# Side-chain swaps in a nanobody against a DUF3037 domain protein

The surface this nanobody covers on the target, a DUF3037 domain-containing protein from Burkholderiales, is a stretch of beta strand and the helices beside it. All structures and binding effects described here are predicted by computation, and none is a laboratory measurement.

Target sequence: MTALPESSLRYDYAIVRVVPRVERGEFMNVGVIVLCGPANFLACSFEYNRDRLRALDPQLDMDMLDNSLNAFRSACVKGDNSNSRSLRNVFDFLVATRSAVLQVSPVHSGFSRQIDTVVESLMARFVRLP

Starting nanobody (VHH, 125 residues): EVQLVESGGGLVQPGGSLRLSCAASGFTVKYYIMAWFRQAPGKEREGVSGIFSGAGTTYYADSVKGRFTISSDNAKNTVYLQMNSLRPEDTAVYYCARSNYGRLRLLLSSYFDYWGKGTLVTVSS

Computed backbone of the complex, before any changes:
């Protein structure tokens, strides 16, 4: 069992998914959202390959997808810059997202000594093709 | 192809003003965090200001607050940096950059995926 590094902060994260047809249960990871309360940190990032998404569903409405991701990003940015809402409440609201095209994975946890590297690390691991 | 083209740099006296422009193509600026960075000779690149016009939010480094203003014209797909009350320490190459990262106040260069070639601003007597 690997010992945890000193000064590590626990963070919560979830993966944001495009689900073109809910009834088929097929999806592609397109982003992450990360919360670290002790570091006062809430962030998200999105990236997708248009050709992969068209292969998954040729009729996927890309404008609807872009609008949905922009709305998600906007809420995250406003939450990160708001003085009247807890970051936990914003995170919990966003991870409950269920829309025509987006779903969010179950929440997971990790530890990091450098919270500002976590979004990129998760994007590389779960979203970008190797 | 994503491209960012900066313009508006030049030589200006202390106390003067310049307006930088960043013309973007290949994507729509209002859906991304756009930022200005600068790099002075011998120094690391540093974040100056950022904007997410989709949410109407802006960020400024402490060293430029009250002097610099970031804005966007989404119809022209262009981001601006109005720089007033310029000082010799503002001398640097200024870069426009794009991020799909959802945290405006975290202007670390590693989070920006596309960069312009930069425009030189020189502030001297």
């Amino acid at each position: 069992m690997t010992a945890l590094p000193e000064s590590s902060l626990r963070y919560d994260y979830a993966i944001v998914r495009v689900v073109p047809r809910v009834e088929r249960g097929e999806f592609m990871n397109v982003g992450v959202i990360v919360l670290c309360g002790p570091a006062n940190f809430l962030a998200c990032s999105f990236e997708y390959n248009r050709d992969r998404l068209r292969a998954l569903d040729p009729q996927l409405d890309m404008d609807m997808l872009d609008n949905s991701l922009n709305a998600f990003r906007s809420a995250c940015v406003k939450g990160d810059n708001s003085n009247s809402r807890s970051l936990r409440n914003v995170f919990d609201f966003l991870v409950a997202t269920r829309s025509a095209v987006l779903q969010v994975s179950p929440v997971h946890s990790g530890f990091s000594r450098q919270i500002d590297t976590v979004v990129e690390s998760l994007m590389a691991r779960f979203v970008r093709l190797p | 192809e994503v491209q960012l083209v900066e313009s508006g740099g030049g030589l200006v006296q202390p106390g003067g003003s310049l307006r930088l422009s960043c013309a973007a193509s290949g994507f729509t600026v209002k859906y991304y965090i756009m930022a200005w960075f600068r790099q002075a000779p011998g120094k690391e690149r540093e974040g100056v200001s950022g904007i997410f016009s989709g949410a109407g939010t802006t960020y400024y480094a402490d060293s430029v607050k009250g002097r610099f203003t970031i804005s966007s014209d989404n119809a022209k797909n262009t981001v601006y940096l109005q720089m007033n009350s310029l000082r010799p320490e503002d001398t640097a190459v200024y870069y426009c950059a794009r991020s799909n990262y959802g945290r405006l106040r975290l202007l670390l260069s590693s989070y920006f995926d596309y960069w312009g070639k930069g425009t030189l601003v020189t502030v001297s007597s």

Residues are numbered sequentially along each chain, not by an antibody scheme. At the start, the binder's CDR3 residues N100 to R103 follow target residues N40 to F46, with Y101 also reaching the target's V119 and R103 its D80. Binder Y111 rests on target D116. Binder Y31 in CDR1 and F52 and A55 in CDR2 cover the helical face from target N70 to K78. Each candidate is made from the best design so far and compared with it.

1. R103N, in CDR3, comes out behind in the prediction. The binder's arginine lies against target F41 and D80, forms a salt bridge with D80 and hydrogen-bonds to the backbone of N40. With asparagine, the binder cannot be placed reliably. A short polar side chain probably covers too little of the surface around F41. The starting design stays.

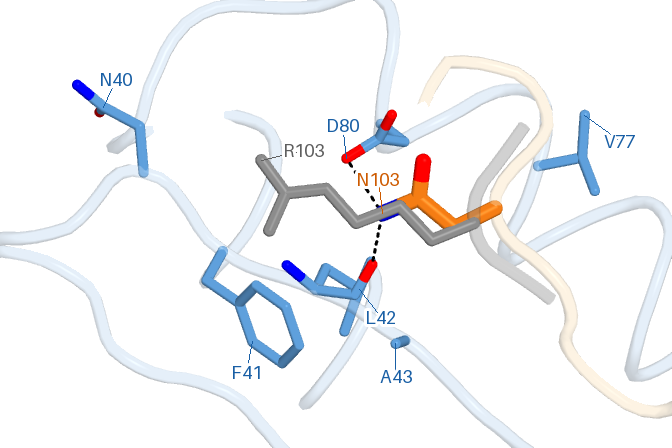
R103N is shown near target N40, F41 and D80, with the old side chain gray, the new one orange and the target's residues blue. In every panel, a dashed line is a polar contact in that particular model; the text follows the consensus of the predictions, so the two can differ.

2. G102P is computed to be strongly unfavorable. This CDR3 glycine makes a backbone-to-backbone hydrogen bond with target C44, and the proline version has no dependable binding pose. Proline lacks an amide hydrogen and restricts the backbone, either of which could spoil pairing with the target strand.

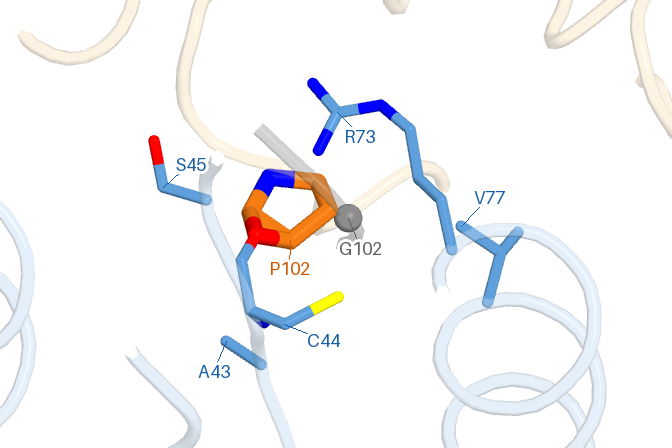
G102P is shown beside target A43, C44 and S45.

3. N100P ranks far worse. The binder's CDR3 asparagine hydrogen-bonds to target S45 and the backbone of F46, while its own backbone bonds to R73, linking strand and helix. The proline complex is too uncertain to read. Losing the side-chain amide and constraining the loop may both contribute.

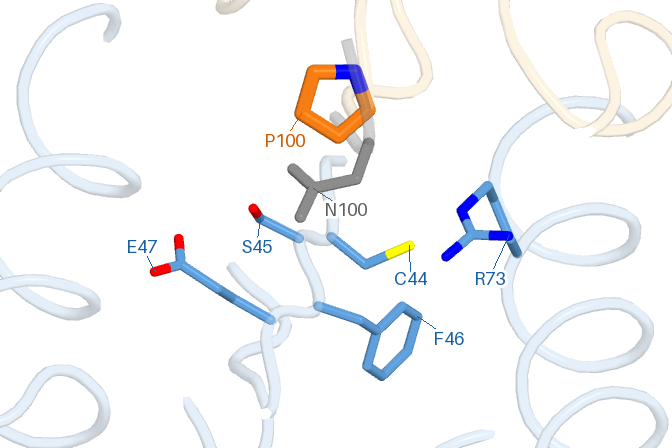
N100P is shown among target S45, F46 and R73.

4. With L104I, the ranking is essentially unchanged. The CDR3 leucine only grazes target V77, D80 and N81, and isoleucine keeps no consistent contact. Nearby, binder Y101 gains contact with target S45, and binder R103 with target L42. These shifts bring no net advantage, so leucine is retained.

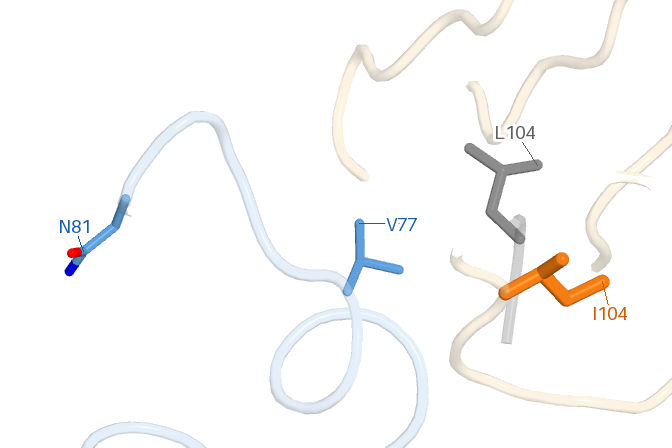
L104I is shown near target V77 and N81.

5. Together, N100Q and L104G come out far behind in the prediction. The hydrogen bonds of binder N100 and the light contacts of L104 give way to an unresolved pose. Glutamine carries the same amide one carbon farther out, perhaps too far for the backbone of target F46, while glycine may loosen CDR3. The two effects cannot be separated.

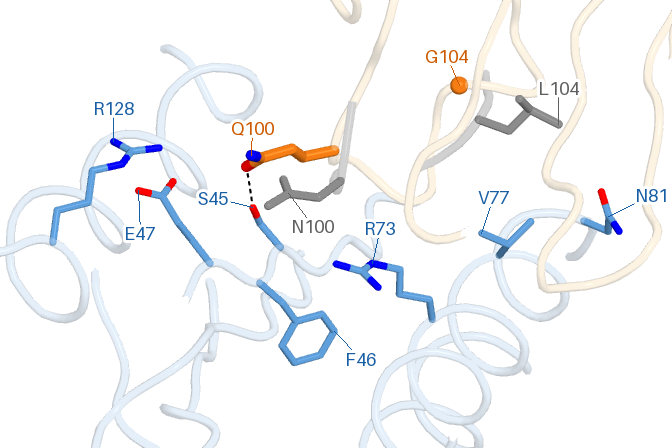
N100Q and L104G are shown with target S45, F46, R73 and V77.

6. N100H ranks worse. The histidine's backbone hydrogen-bonds to target S45 and R73, but the asparagine's bond to the F46 backbone is gone. Binder R103 also loses its bond to the backbone of target N40. The ring seems unable to reproduce the small amide's geometry, with effects farther along the loop.

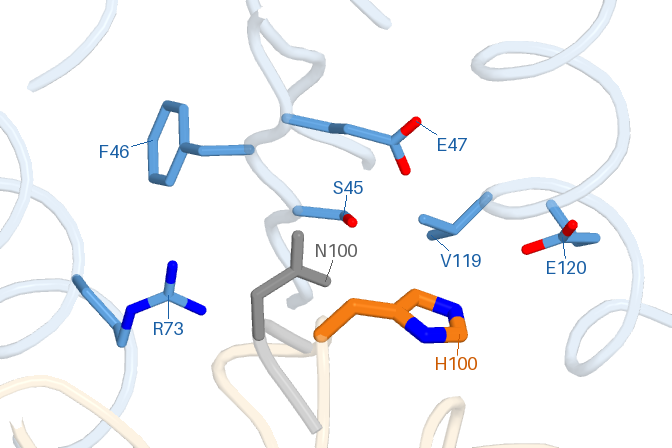
N100H is shown next to target S45, F46 and R73.

7. A55V, in CDR2, comes out about level in the prediction. Valine sits against target S74 and K78 just as alanine does. Elsewhere, binder Y101 gains contact with target S45 and binder N100 loses its hydrogen bond to that serine. There appears to be room for a little more nonpolar bulk but no reward for it, and alanine stays.

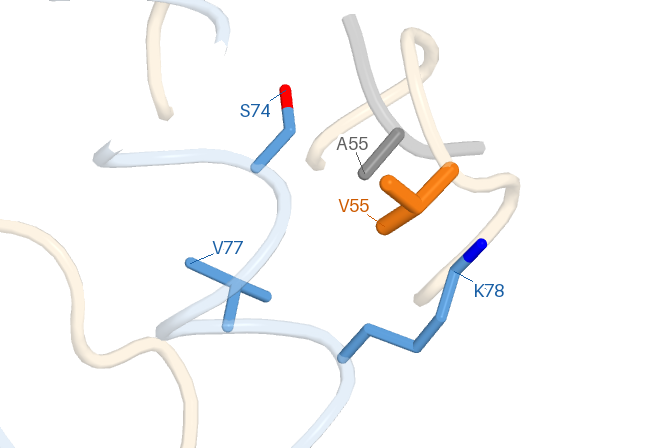
A55V is shown against target S74, V77 and K78.

8. R105L is computed to be highly unfavorable. This CDR3 arginine only brushes target D80 and N81, yet the leucine version has no trustworthy placement. Such light contacts do not explain the size of the loss. A positive charge near D80 may help, or arginine may support the loop's shape.

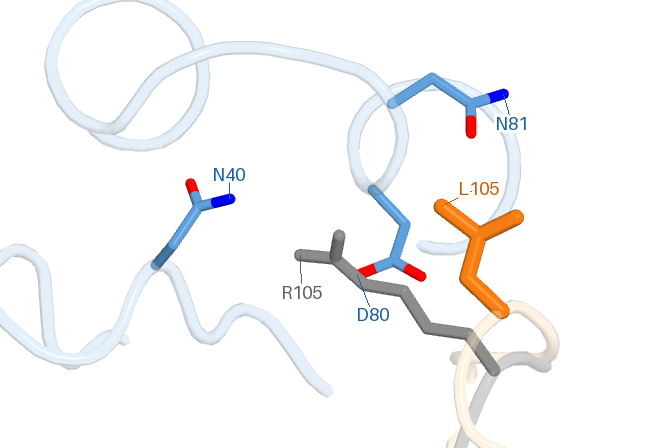
R105L is shown near target N40, D80 and N81.

9. The pair F52Y and R105N ranks much worse. Binder F52 in CDR2 lies across target R73, S74 and V77, and R105 skims D80 and N81, but after the swaps the pose is uncertain. Tyrosine adds a hydroxyl near a partly nonpolar patch, and asparagine removes the charge. Candidate 8 makes the loss of arginine a suspect, though neither swap is isolated. The starting design is still the best so far.

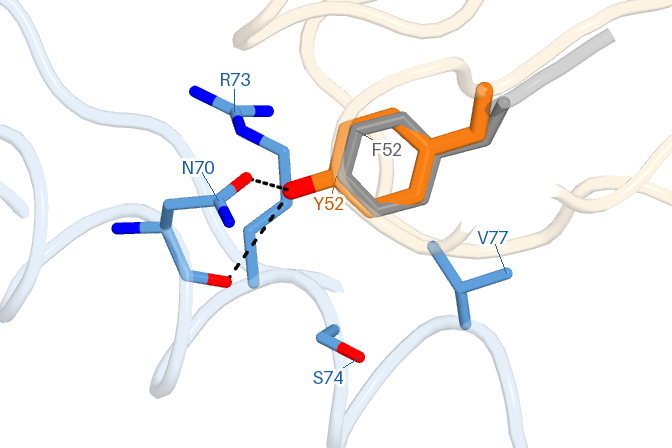
F52Y is shown facing target R73, S74 and V77.

10. L108Y comes out behind in the prediction. At this CDR3 position, leucine and tyrosine alike make only glancing contact with target D116. The larger ring finds no new partner, and the contacts do not account for the decline.

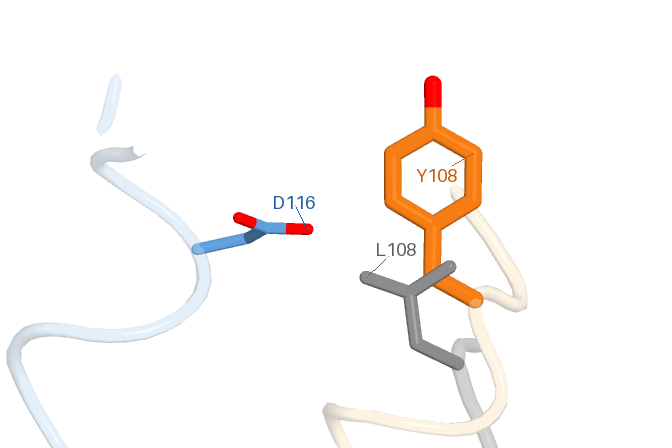
L108Y is shown near target D116.

11. Y31Q with T57E is computed to be favorable. In CDR1, glutamine keeps the binder's backbone hydrogen bond to target R73 but gives up the tyrosine's contact with N70. In CDR2, threonine hardly reaches target V77, whereas glutamate lies along V77 and K78 and hydrogen-bonds to N81. Binder R105 also gains a bond to the backbone of target D80. Glutamate's reach and its charge near K78 plausibly help, but neither swap is tested alone. Both are carried forward.

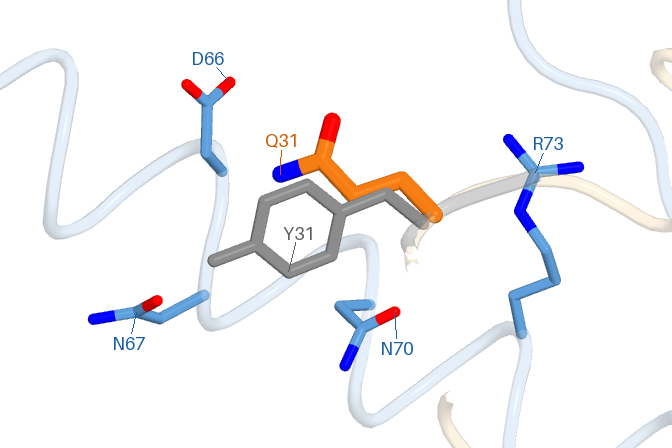
Y31Q is shown with target D66, N67, N70 and R73.

12. R103F ranks better and joins the best design so far. Phenylalanine keeps the arginine's contact with target F41 and A43 while giving up the salt bridge to D80 and the hydrogen bond to the N40 backbone. Binder E57 also loses its bond to target N81. A gain despite these losses suggests that covering the nonpolar F41 and A43 matters more here than pairing charges. That reading also fits the setback with asparagine in candidate 1.

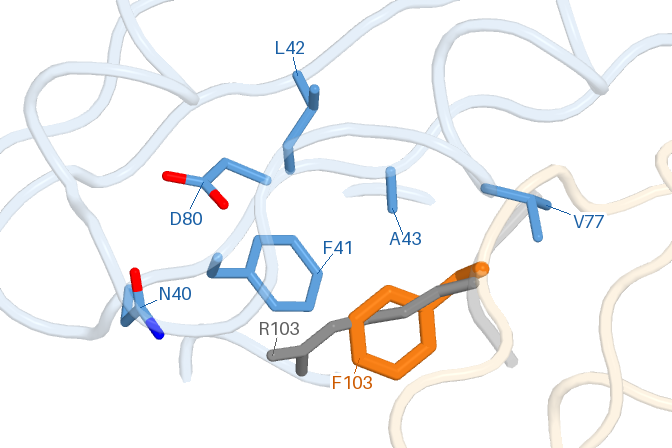
R103F is shown beside target F41, A43 and D80.

13. Y101L comes out well behind in the prediction. The CDR3 tyrosine spans target S45 on the strand and V119 on a helix, and with leucine no convincing complex emerges. Leucine is still hydrophobic, so the position probably needs the ring's length and flat shape, or its hydroxyl.

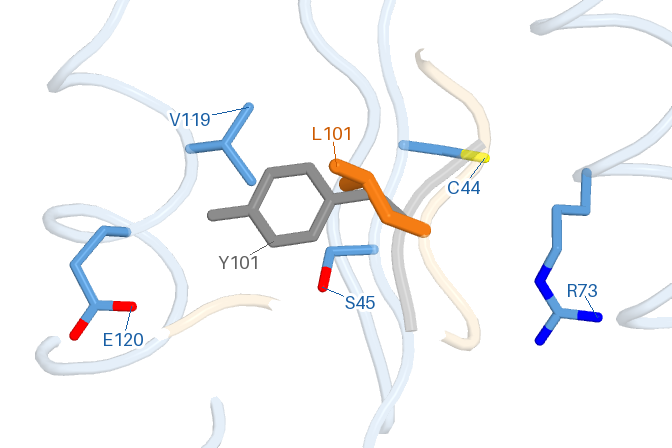
Y101L is shown with target S45, V119 and E120.

14. Combined, A55I and R105W are computed to be very unfavorable. Beforehand, binder A55 nestles against target S74 and K78, and R105 lightly touches N40, G79, D80, N81 and L87. Afterward the binder's position is in doubt. Isoleucine could crowd the helix and tryptophan brings bulk without charge, so the cause is open, although every candidate lacking R105 has fallen far behind.

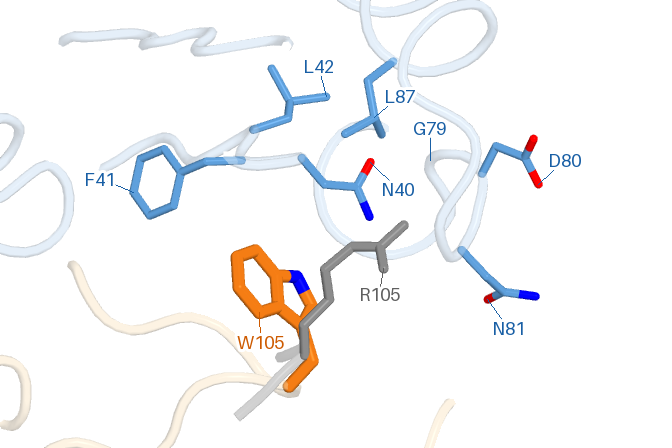
R105W is shown near target N40, D80 and N81, with the variant laid onto the earlier design's pose.

15. F52L comes out ahead in the prediction and is kept. Leucine rests on the same target residues as phenylalanine, R73 and V77, so the contacts alone do not explain the gain. A smaller, branched hydrophobe may fit more comfortably against the valine and the arginine's carbon chain.

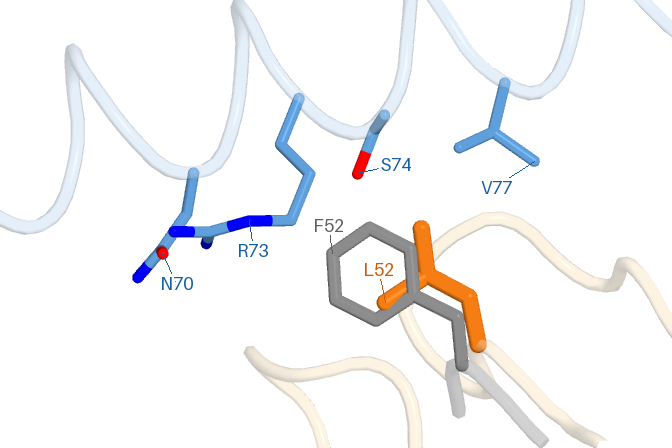
F52L is shown against target R73, S74 and V77.

16. N100W ranks far worse. The binder's asparagine still bonds to the backbone of target F46 and, through its own backbone, to R73, whereas tryptophan leaves the pose unsettled. The indole is probably too large here. Along with the proline and histidine results, this points to a site that suits a compact amide.

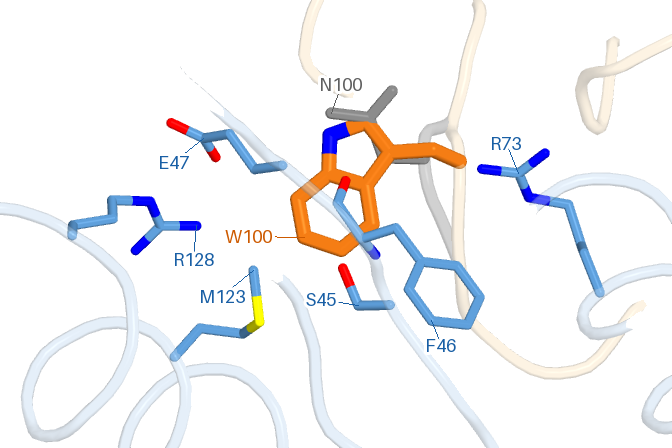
N100W is shown among target S45, F46 and R73, with the variant laid onto the earlier design's pose.

17. F103N is computed to be sharply unfavorable. The binder's phenylalanine sits firmly on target F41 and A43, while asparagine makes only faint contact with those residues and with L42, V77 and D80. Asparagine has now fallen behind both arginine and phenylalanine, supporting the inference that this patch needs a side chain large enough to cover it.

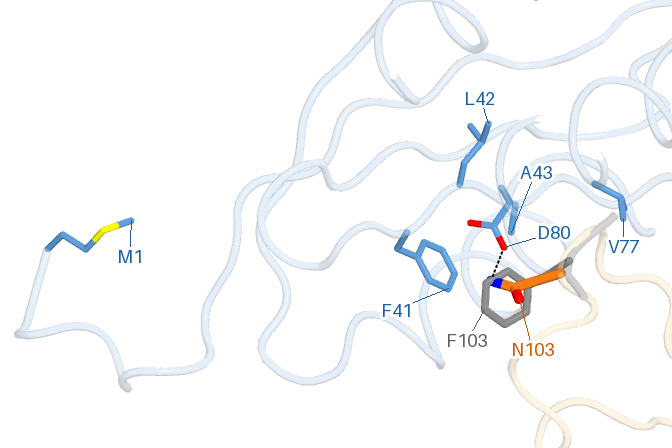
F103N is shown near target F41, L42 and A43.

18. A55Q plus Y111H ranks much worse. Glutamine touches and hydrogen-bonds to target S74 but loses the alanine's contact with K78. In CDR3, tyrosine rests on target D116 and bonds to its backbone, whereas histidine scarcely reaches it. New contacts from binder Q31 to target D66 and from binder L52 to target S74 do not compensate. Either swap could be responsible, and neither is kept.

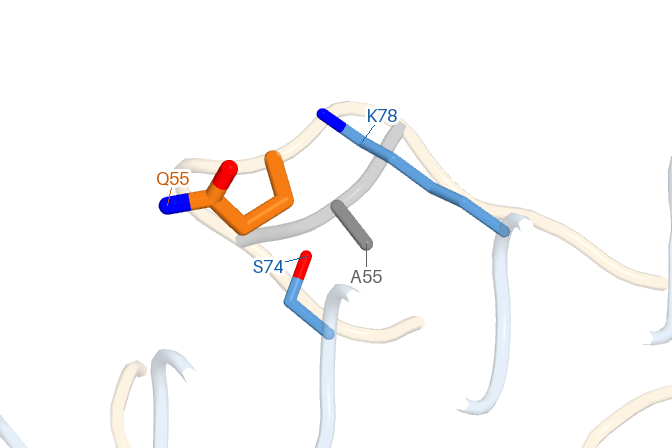
A55Q is shown beside target S74 and K78.

The best design overall is candidate 15, carrying Y31Q, F52L, T57E and R103F. It ranks far better than the start, and its interface is predicted with confidence.

Final sequence: EVQLVESGGGLVQPGGSLRLSCAASGFTVKQYIMAWFRQAPGKEREGVSGILSGAGETYYADSVKGRFTISSDNAKNTVYLQMNSLRPEDTAVYYCARSNYGFLRLLLSSYFDYWGKGTLVTVSS

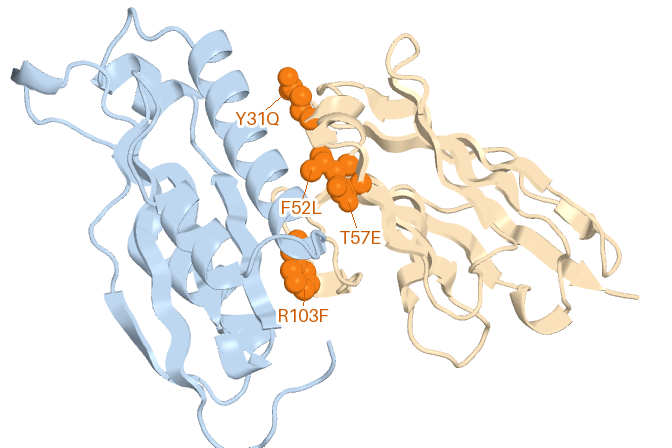
The whole final complex is shown with the target pale blue, the binder pale orange and the side chains that differ from the start as orange spheres.

Along the target strand, the predictions favor an intact CDR3 segment from binder position 100 to 103. It has asparagine at 100 to bond with the backbone of target F46, tyrosine at 101 to span S45 and V119, glycine at 102 to pair with C44, and phenylalanine at 103 to cover F41 and A43.

On the helical face, they favor leucine at binder 52 against target R73 and V77, and a small nonpolar residue, alanine or valine, at 55 against S74 and K78. Binder Q31 and E57 are supported only as a pair, and in the final model they hydrogen-bond to target N70 and N81 respectively. Arginine is favored at binder 105, where that model shows a salt bridge to target D80. Binder Y111 holds target D116, though its value is not tested alone.

The predictions argue against proline at binder 100 or 102, rings at 100, leucine at 101, asparagine at 103, removal of the arginine at 105 and tyrosine at 108. Even residues that seem to make little contact can be costly to replace.